User: The target is a DUF1659 domain-containing protein from Peptoniphilus, possibly a single domain of it: MAYTEKAFGAKLKIDFNGGKSANGKDLVKSKTFKNLNTEAAIENIADVADKLAGLVKFEKTAVKKIVEIEIVEG

The starting nanobody is: QVQLQESGGGLVQPGGSLRLSCAASGRSLRGALTSWFRQAPGKEREFVAVAAFPIGVTFYADSVQGRFTVSRDDAKNTVYLQMNSLKPEDTAVYYCAIDPRYSRGSDARYWGQGTQVTVSA

The two are predicted to dock like this:
């Protein structure tokens, strides 16, 4: 019996510039989106993230894909 | 040649619901990023909601989060905005827009003509 990895859940997390704190430090504001298609190409995910940032007029600082992986007996 | 036609606006009391429709012709909505904006009198157009259905992502302005939902009917080439728990501050002309495909920069965004939503006691 061999074991394999199966991705079954993904989230998209986008970090934005949150402005400055009272003492001038950069703040980060994040948004997490559930139900990211696990088979979506990374290039398409990045393109969507760029377009979302443009629509909301926030400065994007990071794009993250969070994947849940189940180890299954195959 | 791409045209977007919004409908479903109207007068509603606070706490009520409306469903806006945005029917597209000349281009399929599949693969396009679809968004809703609104503009109240004397204010700039502001973002309401966006959906990238092929990757499963939706995103909403904080002011409407939990009250508004975007959905799509591919057979009708139509996007919907379900608006629940409406407030007087939701009063605006609502516009749908599509950004063609996830590809870079070659196509311009397309806008509808808008539909009026008025929330008044």
């Amino acid at each position: 019996m061999a074991y394999t990895e199966k991705a079954f859940g993904a989230k998209l997390k986008i970090d934005f510039n949150g402005g400055k704190s009272a003492n001038g430090k950069d703040l980060v504001k994040s948004k997490t989106f559930k139900n990211l298609n696990t088979e979506a190409a990374i290039e398409n995910i990045a393109d969507v993230a760029d377009k979302l940032a443009g629509l909301v007029k926030f400065e994007k600082t990071a794009v993250k894909k969070i994947v849940e992986i189940e180890i299954v007996e195959g | 040649q791409v045209q977007l036609q919004e409908s479903g606006g109207g007068l509603v009391q606070p706490g009520g619901s409306l469903r806006l429709s945005c029917a597209a012709s000349g281009r399929s909505l599949r693969g396009a990023l679809t968004s809703w904006f609104r503009q109240a009198p004397g204010k700039e157009r502001e973002f309401v909601a966006v959906a990238a259905f092929p990757i499963g992502v939706t995103f909403y302005a904080d002011s409407v989060q939990g009250r508004f939902t975007v959905s799509r009917d591919d057979a009708k080439n139509t996007v919907y905005l379900q608006m629940n728990s409406l407030k007087p501050e939701d009063t605006a002309v609502y516009y749908c827009a599509i950004d063609p495909r996830y590809s870079r920069g070659s196509d311009a965004r397309y806008w509808g003509q808008g539909t009026q939503v008025t929330v008044s006691a």

How does it sit on the target?

Model: It has no reliably predicted position. All structures and outcomes here are inferred by computation, not measured. Numbering runs sequentially along each chain, without an antibody scheme.

User: True or false: the nanobody swap G105F, in CDR3, costs binding.

Model: False; predicted binding is about the same. The binder remains unplaced despite the added ring, so the start stays the working design.

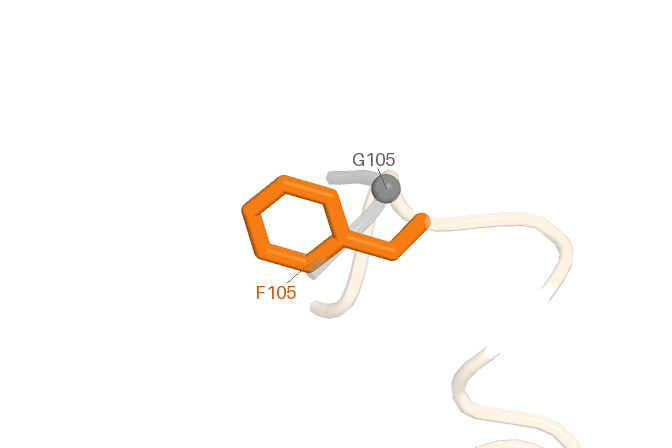
G105F, with no target residue near enough to draw; close-ups show old side chains gray, new ones orange and target residues blue. Each close-up shows one of several predicted models, with close polar atoms joined by dashes; the text goes by what most predictions agree on, which may be fewer bonds.

User: Do V50L and V57I in CDR2, with G105F and S106P, improve the fit?

Model: Yes, predicted binding improves, and all four carry forward. Binder L50 meets target L52 and L55, while binder I57 meets target L12, F33 and L36. Larger aliphatic side chains may fill this hydrophobic surface better. Binder F105 and P106 make no consistent contact, though no swap can be credited alone.

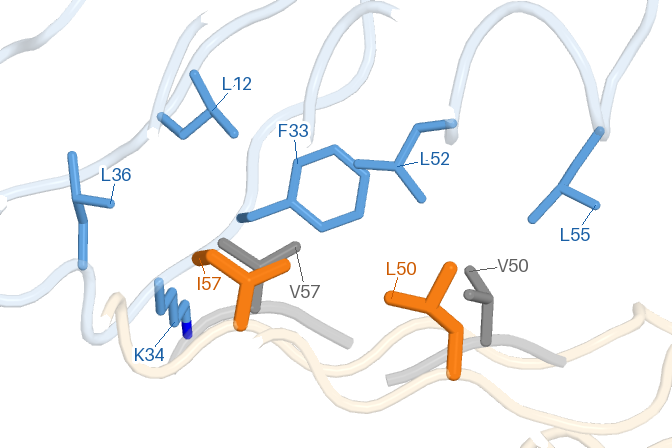
V57I and V50L with target L12, F33, L36, L52 and L55.

User: Is the mutant with A52V and R104Y stronger or weaker than the working design?

Model: Much weaker, as modelled. Binder A52 rests against target V48, and binder R104 forms a salt bridge with target D50; the mutant cannot be placed reliably. Crowding or the lost charge could be responsible.

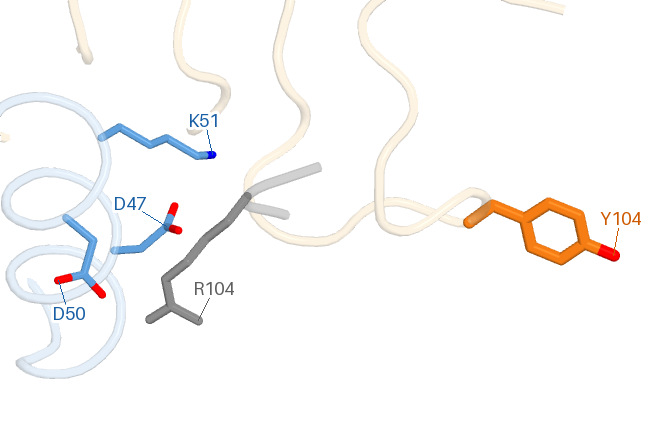
R104Y laid onto the earlier pose, with target D47, D50 and K51.

User: How do I57F and F59S compare?

Model: They probably underperform by a wide margin, leaving no dependable binding position. Serine removes a ring that lies against target K31, F33, L52 and V56, while phenylalanine at binder position 57 may crowd target L12, F33 and L36.

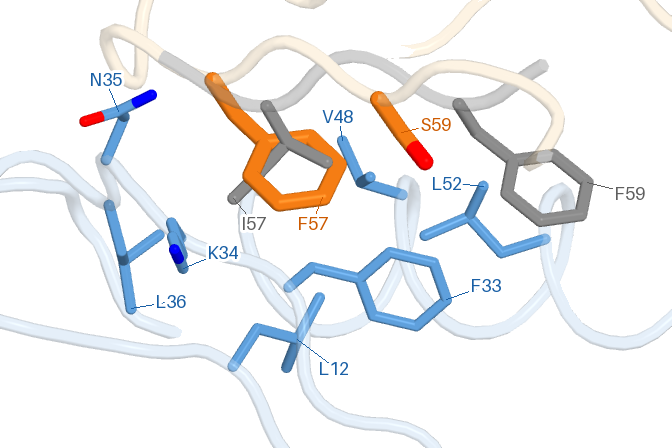
I57F and F59S with target L12, F33, L36 and L52.

User: True or false: L50V, D99Y, P100L and Y102H together cost binding.

Model: True, predicted binding falls, and the placement becomes uncertain. In the working design, binder D99 and P100 contact target K51, and binder Y102 hydrogen-bonds with target N44 and D47. Disturbing this polar network or shortening binder L50 could explain the loss.

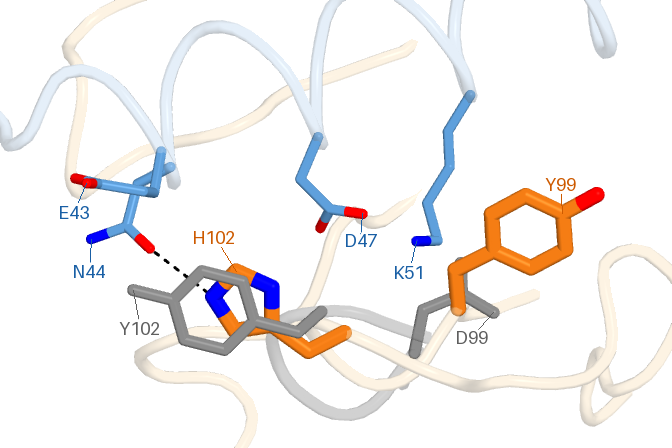
Y102H and D99Y with target E43, N44, D47 and K51.

User: Does I55F, in CDR2, improve complementarity?

Model: No, modelled binding worsens. Binder I55 nestles among target L36, A40, N44, I45 and V48, pairing backbones with target N37. The mutant has no clear position, suggesting that a rigid ring fits this hollow poorly.

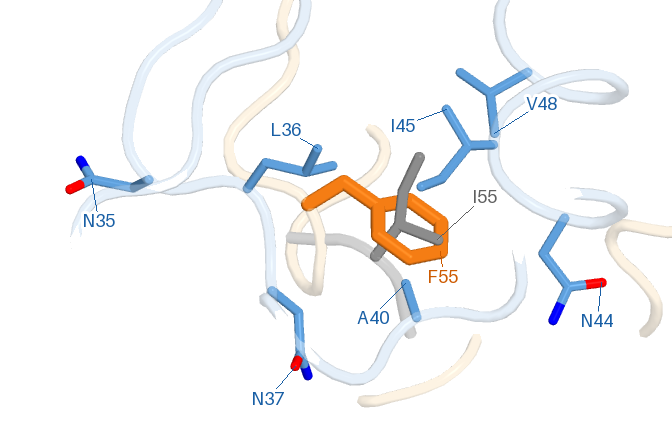
I55F with target L36, N37, A40, N44, I45 and V48.

User: Does R101H make a stronger or weaker binder?

Model: Neither; predicted binding is equivalent, and the swap is dropped. Binder positions 101 and 102 lose hydrogen bonds to target N44, and 102 another to target D47, while binder F59 gains contact with target L55. Those bonds seem dispensable.

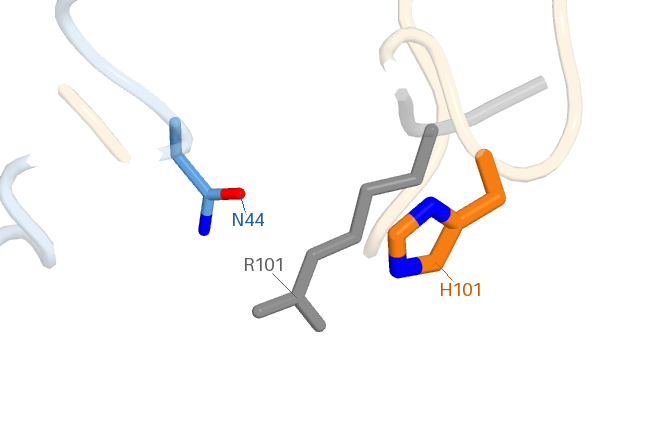
R101H with target N44.

User: Evaluate P54Q, in CDR2.

Model: It probably outperforms the working design, and replaces it. The backbone hydrogen bond to target N37 persists, binder F59 reaches target L55, and CDR3 loses backbone bonds to target D47 and K51. The contacts give no clear explanation, though removing proline may relax the loop.

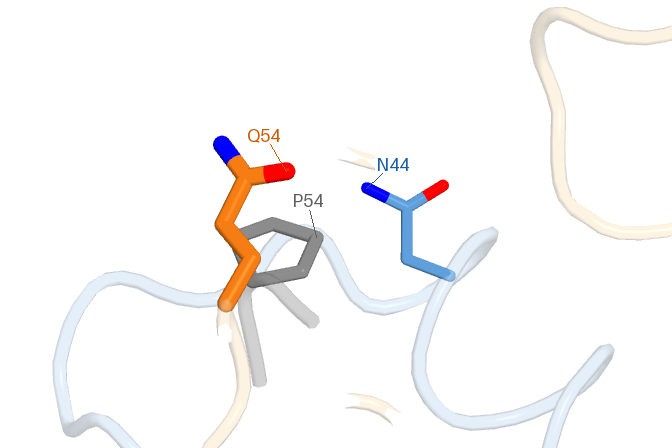
P54Q with target N44.

User: True or false: Q54N with I55S costs binding.

Model: True, the predicted loss is large, and no reliable placement remains. Small, polar serine probably cannot replace isoleucine against target L36, A40, I45 and V48, although Q54N may contribute.

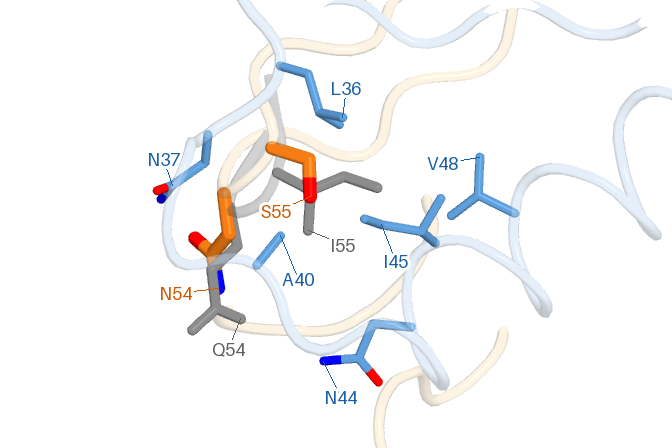
I55S and Q54N laid onto the earlier pose, with target L36, N37, A40, I45 and V48.

User: Do F59L and R109D improve the interface?

Model: No, computed binding worsens sharply. Leucine keeps target F33 and L52 but loses target K31 and L55, perhaps for lack of the ring's broad face. Binder position 109 has no consistent contact either way, but its charge reversal may matter too.

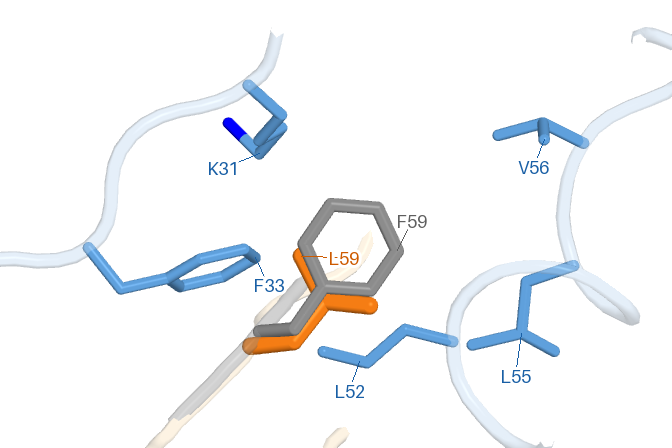
F59L with target K31, F33, L52, L55 and V56.

User: Is the I55L mutant stronger or weaker?

Model: Stronger, by prediction, so it becomes the working design. Leucine keeps the backbone bond to target N37 and the contacts with target A40 and V48, trading target L36 and I45 for N44. Branching farther from the backbone may suit this spot.

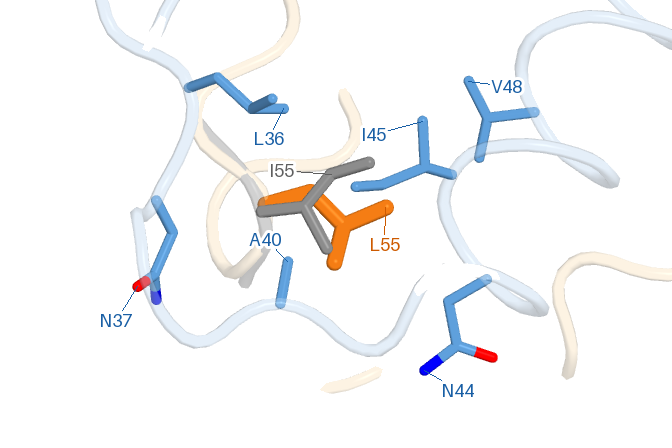
I55L with target L36, N37, A40, N44, I45 and V48.

User: Evaluate T58I with A108P.

Model: The pair is expected to bind better, and both are kept. Binder position 58 only grazes target F33 before and after, and binder P108 just brushes target K51, so the benefit may be indirect. Binder L50 and the F105 backbone now engage target K51, framework F37 meets target L55, and binder R109 no longer holds its positive charge near that lysine. Binder L55 loses target V48, and binder F59 loses target L55.

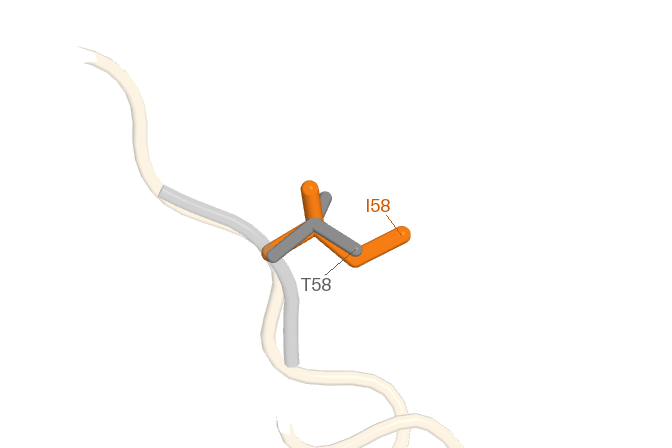
T58I, with no target residue near enough to draw.

User: True or false: S28T with R101K costs binding.

Model: False; modelled binding is retained. Neither the CDR1 nor the CDR3 position consistently touches the target, before or after these conservative swaps. The working design stands.

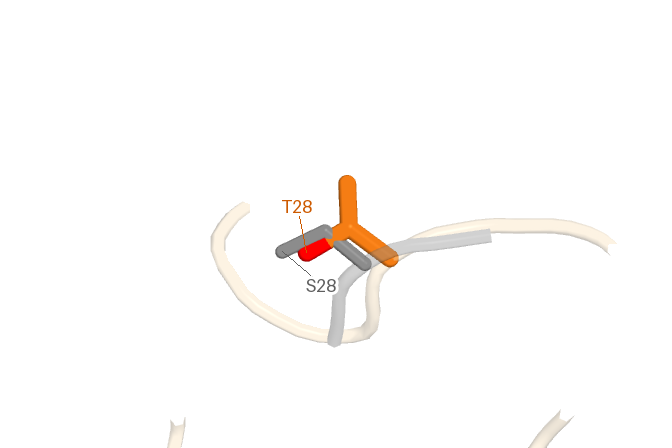
S28T, with no target residue in drawing range.

User: Do L50I, F59Y, S103E and P108V improve complementarity?

Model: No, predicted binding is far worse. Binder position 50 shifts from target K51 and L52 to target L55. Tyrosine keeps the ring's contacts but brings a hydroxyl to a largely nonpolar patch, and glutamate adds negative charge near target D47. CDR3 loses packing against target D50 and a backbone bond to K51, although CDR2 gains contacts with target V48. No single cause can be separated out.

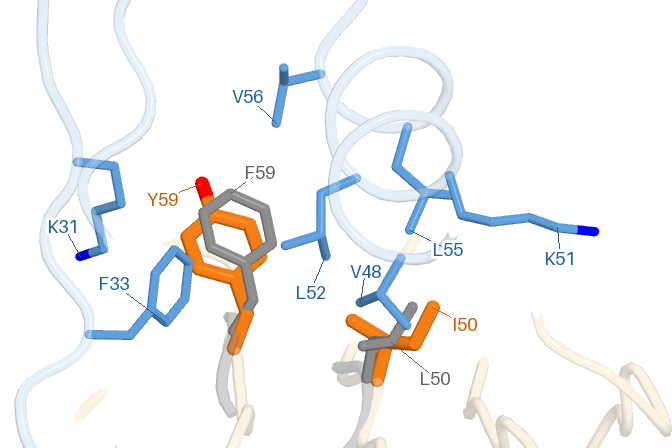
F59Y and L50I with target K31, F33, K51, L52, L55 and V56.

User: Does I57L give a stronger or weaker binder?

Model: A weaker one, as computed. Both side chains touch target L12, F33, L36 and V48, and binder F47 even gains target V56, so the contacts don't explain it. Isoleucine's shape may simply fit better.

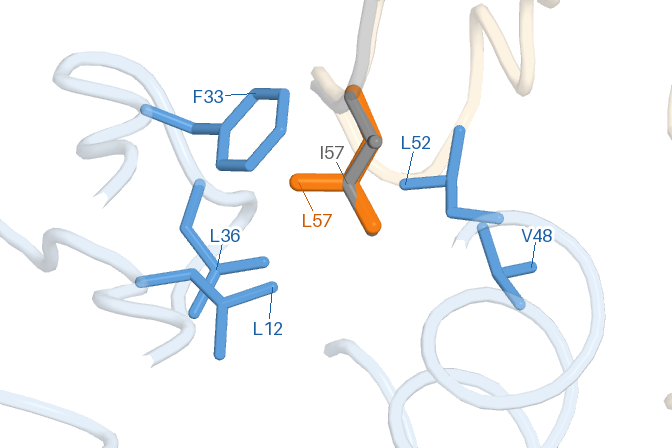
I57L with target L12, F33, L36 and V48.

User: How does L29V, in CDR1, compare?

Model: It probably matches the working design, and is not kept. Neither side chain makes lasting contact with the target.

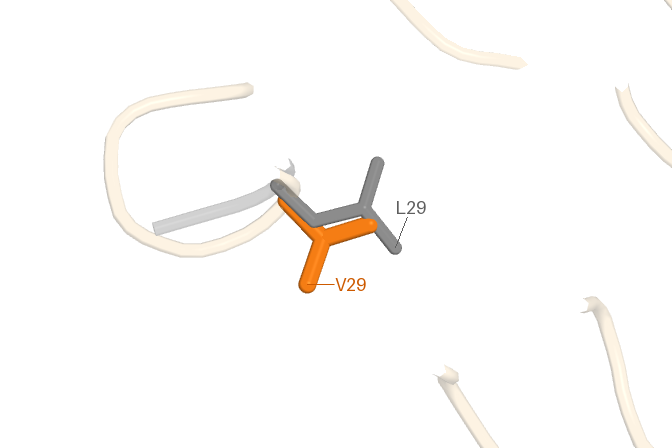
L29V, with no target residue close enough to show.

User: True or false: the binder swap L55F costs binding.

Model: True, predicted binding drops steeply. Contacts with target N37, A40 and N44 persist, and binder D62 gains a salt bridge to target K31. That leaves the loss unexplained, but together with I55F it suggests a ring is too bulky here.

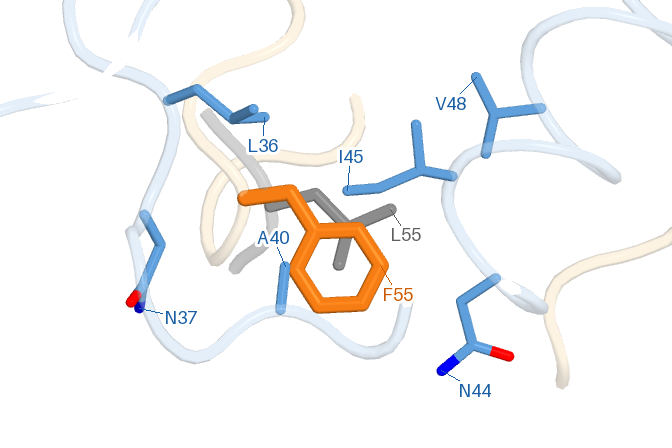
L55F with target L36, N37, A40 and N44.

User: Which design is best overall, and what does this target want?

Model: The best carries V50L, P54Q, I55L, V57I, T58I, G105F, S106P and A108P: QVQLQESGGGLVQPGGSLRLSCAASGRSLRGALTSWFRQAPGKEREFVALAAFQLGIIFYADSVQGRFTVSRDDAKNTVYLQMNSLKPEDTAVYYCAIDPRYSRFPDPRYWGQGTQVTVSA

It is predicted to bind far better than the start, with moderate confidence in its interface.

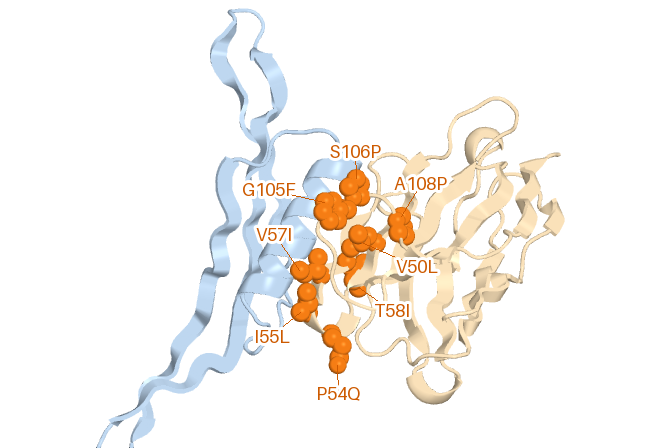
The final complex, with the target pale blue, the binder pale orange and side chains that differ from the start as orange spheres.

The predictions favor a hydrophobic CDR2 with closely matched shapes: leucine at 50 against target K51 and L52, leucine at 55 against target A40 and N44, isoleucine at 57 against target L12, F33, L36 and V48, and phenylalanine at 59 across target K31, F33, L52 and V56. Single swaps support the choices at 55 and 57, while 50 and 59 change only in combinations. Binder position 54 does better as glutamine than proline, and joins 55 in backbone hydrogen bonding to target N37.

Around this core, the favored design pairs charges, binder D99 with target K51 and binder R104 with target D50, while binder F37, F47 and P106 cover target L55.

The predictions argue against phenylalanine at binder position 55 and leucine at 57. Less directly, they disfavor serine at 55, replacing binder F59, and removing the charges of binder D99 or R104.